The binder covered a patch of β-strands and adjoining loops on integration host factor, a bacterial DNA-bending protein. Small and aliphatic side chains lined the middle of this patch, with polar residues at its edges and a basic tail beyond.

Target sequence: MNIVDADLATLRKAAKRGRVRSEETQQLIDTIDALETGEAKAVLLGRGENGEKVRARVAYAAKIVGKPLQIALASDRVLFALKEVKRRRGRPRKNS

Starting minibinder, 86 residues: QSRRELLSEIETKAHLLSWALEGEADSDSERMRRVKRKVRSIIRAARSGSGVERIMRLLKILEEELDEEYAEQLRRMMRLADEIMQ

A model of the two together, with the target as the first chain:
């Protein structure tokens, strides 16, 4: 009867995949968490990268952090910034 | 810096301008709707890579229509457009 060690590295890899948020998502979370009013950031899109998927990932990370963002998909990047509260209401018209 | 990169910078700055305008108290006024349409036209022109002269014309109009608070952002886009037209 031969008893051999199981492949522990494969088991650890599988367990880790089931419980670990992607490094890309965690990087976005950390970035959004540190984001300040008046700052804008961009995720540059590489060749073959799907901008809509990246936009969705940014939106998901924002939900996890709990910060409302403005997000725009541009030609080669996804832009994001904190959603601003309107500062001026009913700006008076100059004597018209 | 390549033409495409310059156009991408214009597109980016125009999106940022659009977001700043959404923060204005009169953001929903008819005047601001016209301003936002011009910003959207700049975004479209930068994305397509055609009509950089139209981008410059729109930026000059916006410089007259928007408060001095926005003048630096507009002039940065004008410098990029000017470099393309070169």
């Amino acid at each position: 009867m031969n008893i051999v060690d199981a492949d522990l590295a494969t088991l650890r890899k599988a367990a880790k995949r089931g419980r670990v948020r992607s490094e890309e998502t965690q990087q976005l979370i950390d970035t959004i968490d540190a984001l300040e009013t008046g700052e804008a950031k961009a995720v540059l899109l590489g060749r073959g990268e799907n901008g809509e998927k990246v936009r969705a990932r940014v939106a998901y990370a924002a939900k996890i952090v709990g910060k409302p963002l403005q997000i725009a998909l541009a030609s080669d990047r996804v832009l994001f910034a904190l959603k601003e509260v309107k500062r001026r209401r009913g700006r008076p018209r100059k004597n018209s | 810096q390549s033409r495409r990169e310059l156009l991408s910078e214009i597109e980016t700055k125009a999106h940022l301008l659009s977001w700043a305008l959404e923060g204005e108290a009169d953001s929903d006024s008819e005047r601001m709707r016209r301003v936002k349409r011009k910003v959207r036209s700049i975004i479209r022109a930068a994305r397509s890579g055609s009509g950089v002269e139209r981008i410059m014309r729109l930026l000059k109009i916006l410089e007259e229509e928007l408060d001095e608070e926005y003048a630096e952002q507009l002039r940065r886009m004008m410098r990029l457009a000017d470099e393309i037209m070169q």

All structures and binding effects described here came from computational prediction, and none was measured in a laboratory.

At the start, the binder's first helix lay across the strands and supplied most of the contacts, with others from the following loop and helix 2. Each mutant was built on the current lead, the best design up to that point, and its replacements were kept only if it improved on that lead.

## Mutant 1: D26E

Binder loop residue D26 had no lasting contact with the target. As a result of D26E, predicted affinity held. The glutamate found no steady partner either, so the extra reach apparently added nothing. The starting design remained the current lead.

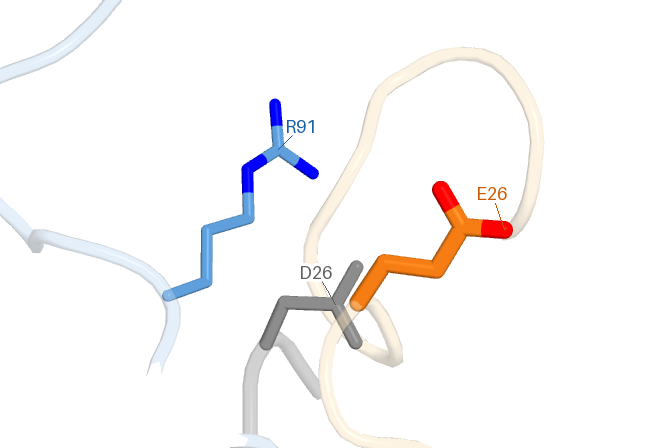
D26E near target R91, with the old side chain in gray, the new one in orange and the target in blue. These views use one predicted model apiece and draw its polar contacts as dashes; the text follows the consensus of the predictions, so the two can differ.

## Mutant 2: R4N

R4N replaced an arginine early in helix 1 that did not engage the target. The predicted verdict was neutral. The asparagine also stayed free, suggesting that neither length nor positive charge mattered much here.

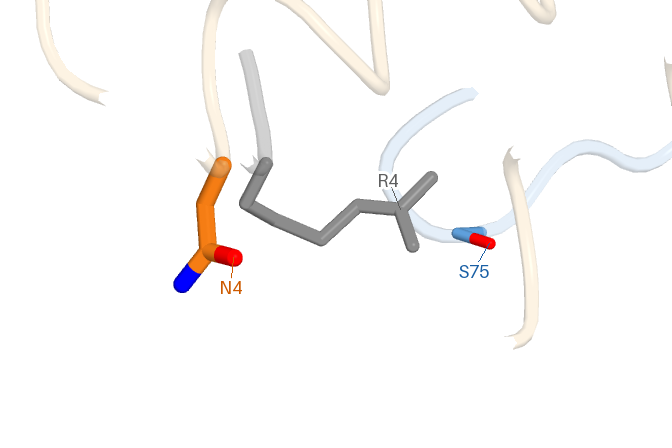
R4N, shown with target S75.

## Mutant 3: L16Q/E69K

Binder L16 in helix 1 grazed target A40, while E69 in helix 4 had no stable contact. L16Q/E69K yielded a binder predicted to grip the target less firmly than the current lead. Q16 rested against target A40, K69 found no partner, and binder A25 lost its contact with target R89. A polar amide may have suited the nonpolar patch poorly, or the lysine may have repelled the basic tail, but the two effects were not separated.

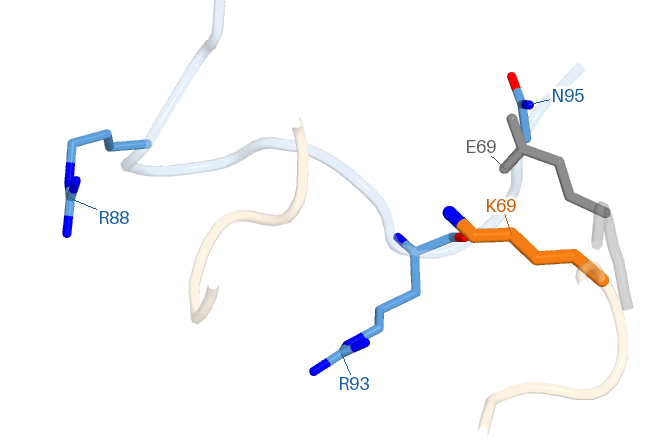
E69K, shown with target R88, R93 and N95.

## Mutant 4: T12W

T12 in helix 1 sat against target L79. After T12W, modelled affinity stayed about the same. The tryptophan reached both R77 and L79 of the target, but binder S8 lost its hydrogen bond to target D76. The two changes may have offset each other.

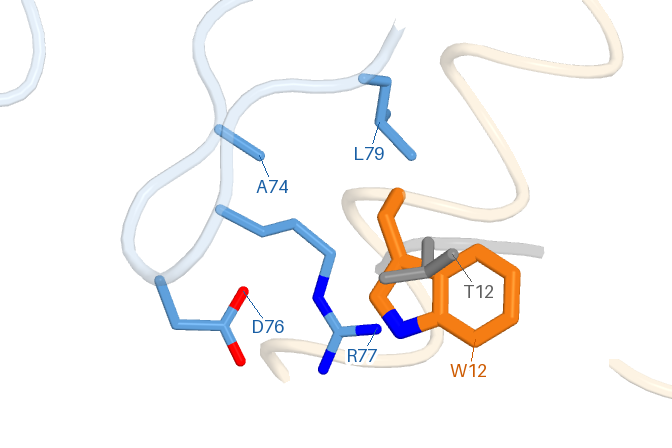
T12W among target A74, D76, R77 and L79.

## Mutant 5: R47W

R47 in helix 2 made a hydrogen bond to the backbone of target L73. For R47W, the computed verdict was neutral. The indole lay against target S75 instead, so either this packing compensated or the original bond contributed little.

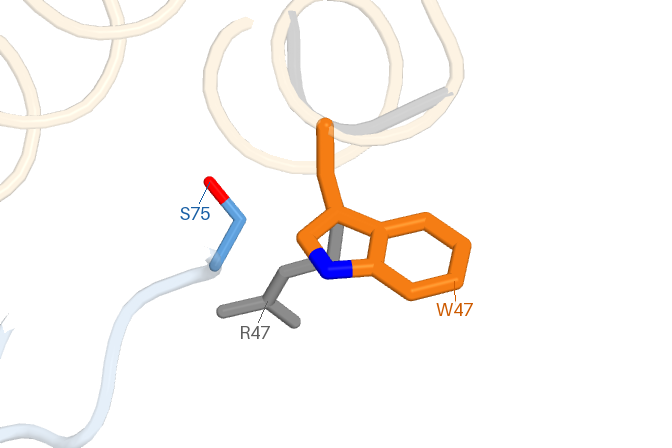
R47W beside target S75, with the old binder superimposed on the new pose.

## Mutant 6: W19Y

W19 in helix 1 covered target Q70, I71, A72, L79, F80 and A81. W19Y gave a binder expected to hold the target far less firmly than the current lead. No reliable bound arrangement emerged, leaving no new contacts to examine. One possible cause was the cost of burying a hydroxyl against a largely nonpolar surface.

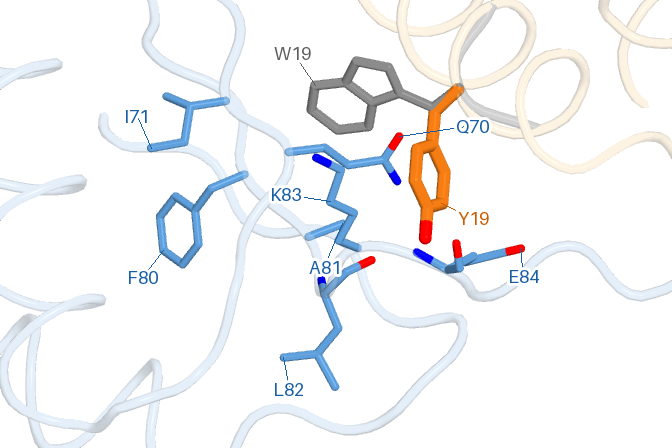
W19Y overlaid on the earlier pose, with target Q70, I71 and F80 through E84.

## Mutant 7: E11R/E22N

In helix 1, E11 touched target A74 and hydrogen-bonded to both the backbone and side chain of target S75, while E22 only brushed target K86. As a result of E11R/E22N, predicted affinity fell sharply. The binder could not be placed with confidence. Arginine cannot accept hydrogen bonds as a carboxylate does, which was a plausible cause, although E22N may have contributed.

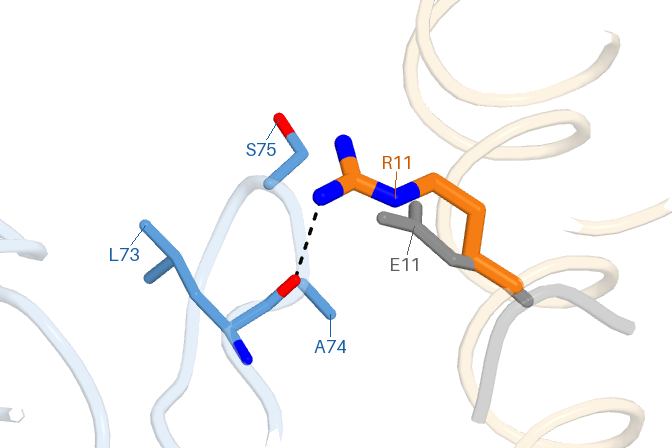
E11R, shown with target L73, A74 and S75.

## Mutant 8: T12A/G23N

Binder T12 contacted target L79, and G23, at the end of helix 1, shared a backbone-to-backbone hydrogen bond with target R87. The predicted verdict on T12A/G23N was a gain, and this mutant became the current lead. A12 nestled against target R77 and L79, and N23 bonded to target E84 in place of R87. Binder E11 added packing against target S75, while binder S8 lost its bond to target D76. The small alanine may have let the helix settle closer, or the new amide bond may have helped, but neither replacement was tested alone.

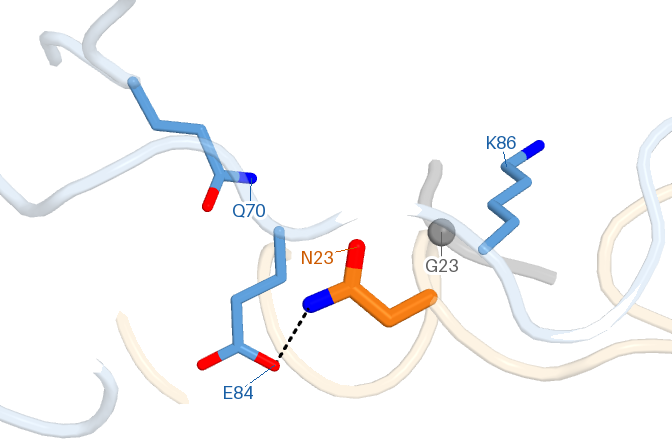
G23N among target Q70, E84 and K86.

## Mutant 9: S8N

S8 in helix 1 now only skimmed target D76 and R77. S8N yielded a binder predicted to grip more firmly than the current lead, and it was carried forward. The asparagine pressed against target D76 and hydrogen-bonded to it. Its longer side chain probably spanned a gap that serine no longer could.

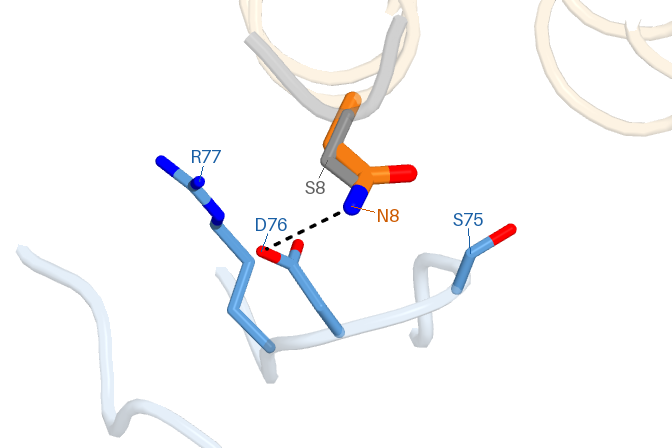
S8N beside target S75, D76 and R77.

## Mutant 10: L16Y

Binder L16 still made only glancing contact with target A40. With L16Y, computed affinity dropped steeply. The tyrosine lay against target A40 and L79, while binder A12 lost touch with target R77. The bulky, hydroxyl-bearing ring may have disturbed the seating of the helix even as it made contacts of its own.

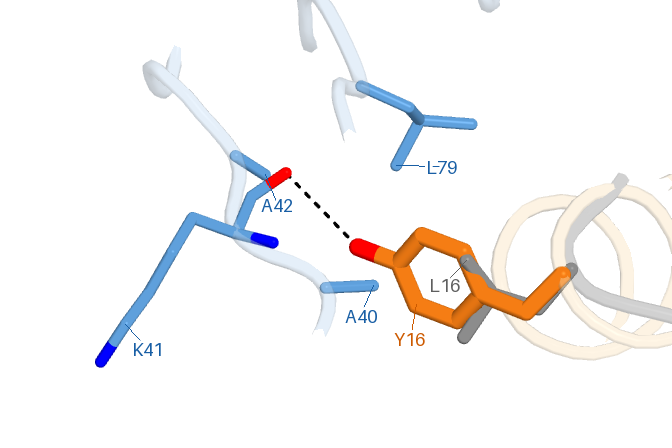
L16Y among target A40, K41, A42 and L79.

## Mutant 11: E11R/E69D

Binder E11 lay against target A74 and S75 and kept its hydrogen bonds to the latter, and binder E69 now formed a salt bridge with target R87. The modelled verdict on E11R/E69D was a large loss. No dependable complex was obtained. The shorter aspartate might have weakened the bridge, but the similar result with E11R/E22N pointed toward the shared arginine, without isolating it.

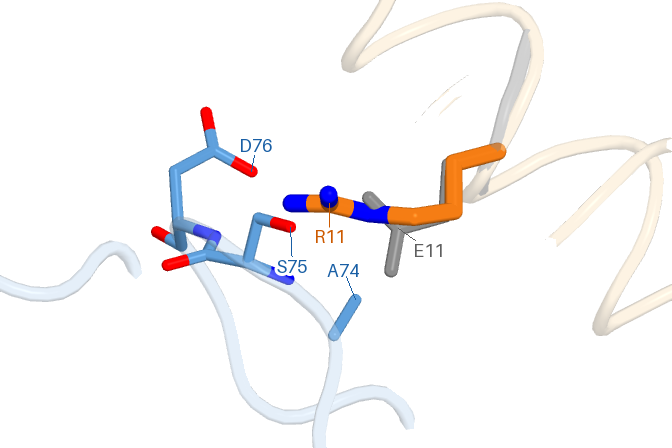
E11R overlaid on the earlier pose, with target A74, S75 and D76.

## Mutant 12: E24W

E24, in the loop after helix 1, lay along target R87 and formed a salt bridge with it. E24W produced a binder predicted to grip far less firmly than the current lead. The tryptophan made no lasting contact, and binder E69 lost its own bridge to target R87. Removing the acid seemingly undid the wider charge pairing around that arginine.

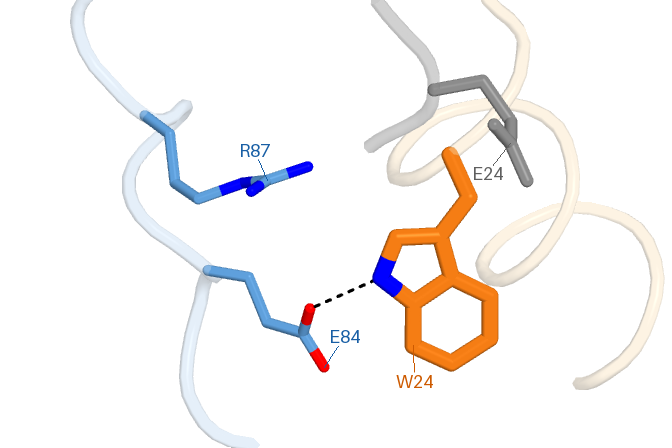
E24W, shown with target E84 and R87.

## Mutant 13: D67E

Binder loop residue D67 formed a salt bridge with target R91. Following D67E, predicted affinity was essentially unchanged. The glutamate did not keep the bridge, which suggested that this pairing was dispensable.

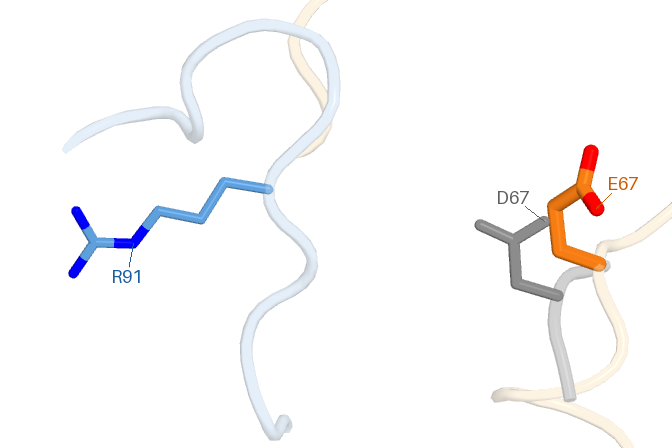
D67E, shown with target R91.

## Mutant 14: E11K/D67Q

E11K/D67Q replaced the binder glutamate that engaged target A74 and S75, along with the aspartate paired with target R91. The computed verdict was a heavy loss. No binding mode could be assigned with confidence. Since D67E had shed the same salt bridge without evident cost, the charge reversal at binder position 11 was the likelier cause.

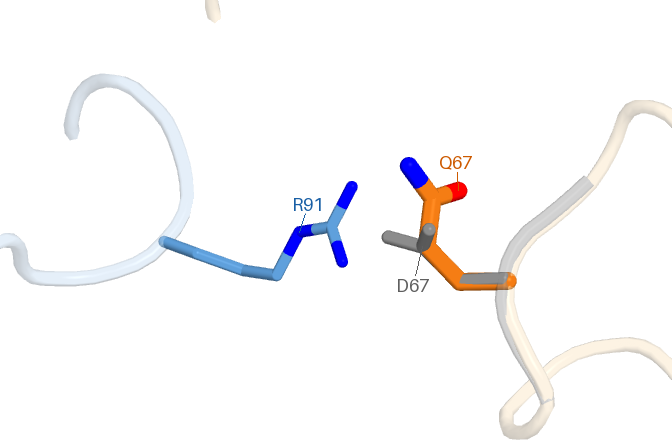
D67Q overlaid on the earlier pose, with target R91.

## Mutant 15: N8G/Y70F

Binder N8 touched and hydrogen-bonded to target D76, while Y70 in helix 4 grazed target R87. N8G/Y70F yielded a binder expected to hold on far less firmly than the current lead. G8 scarcely reached target D76 and R77, and F70 had no steady contact. Glycine removed the hydrogen bond and may also have loosened the helix, though a role for Y70F could not be excluded.

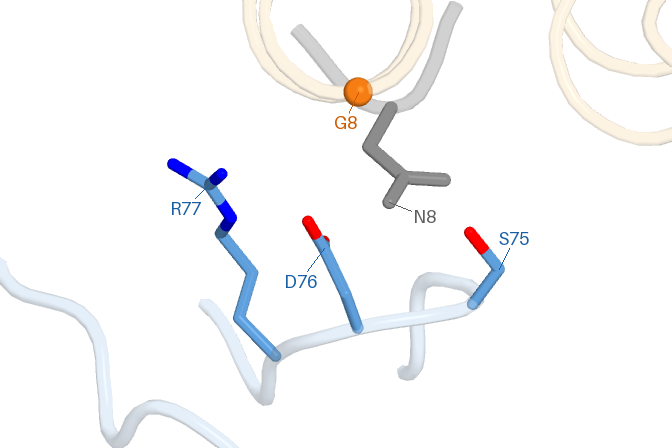
N8G beside target S75, D76 and R77.

## Mutant 16: W19F

Binder W19 spanned the target strands at Q70 to A72 and L79 to A81. As a result of W19F, predicted affinity increased, and the mutant became the current lead. The phenylalanine covered the same residues and added a backbone hydrogen bond to target Q70. Binder L16 settled onto target L79, and binder N23 bonded to target Q70 and rested on target E84, although binder E24 lost its salt bridge to target R87.

A smaller ring without tyrosine's hydroxyl probably allowed a closer fit. The gain also suggested that the lost E24 bridge alone did not explain the E24W result.

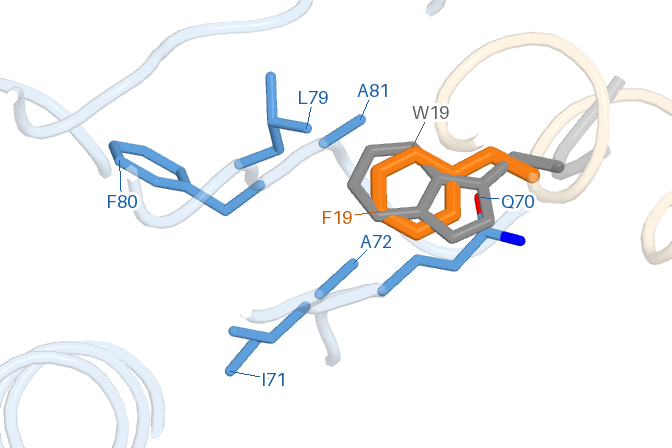
W19F among target Q70, I71, A72, L79, F80 and A81.

## The resulting design

The best design carried S8N/T12A/W19F/G23N. It was predicted to bind far better than the start, with a confidently modelled interface.

Final sequence: QSRRELLNEIEAKAHLLSFALENEADSDSERMRRVKRKVRSIIRAARSGSGVERIMRLLKILEEELDEEYAEQLRRMMRLADEIMQ

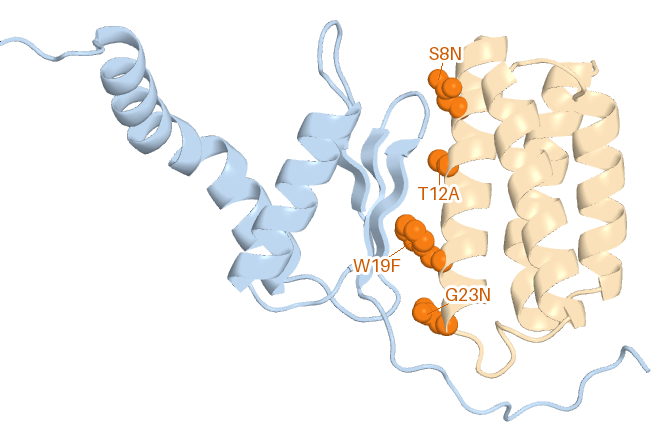
The final complex, with the target in pale blue, the binder in pale orange and the side chains changed from the start as orange spheres.

## What the target wanted from a binder

The predictions favored a helix lying closely across the target's strands. At its center, binder F19 supplied a compact nonpolar ring, supported by A12, H15 and L16 around target L79. Position 12 also tolerated tryptophan, without benefit.

Polar residues flanked this center. The favored binder side chains were asparagine at 8 for target D76, glutamate at 11 for target S75 and, less certainly, asparagine at 23 for target Q70 and E84. Binder E9 paired with target R77, and binder R47 bonded to the backbone of target L73, though that arginine was replaceable.

The predictions argued against tyrosine at binder positions 16 and 19 and tryptophan at 24. On the weaker evidence of paired replacements, they also disfavored a positive charge at 11, glycine at 8 and glutamine at 16.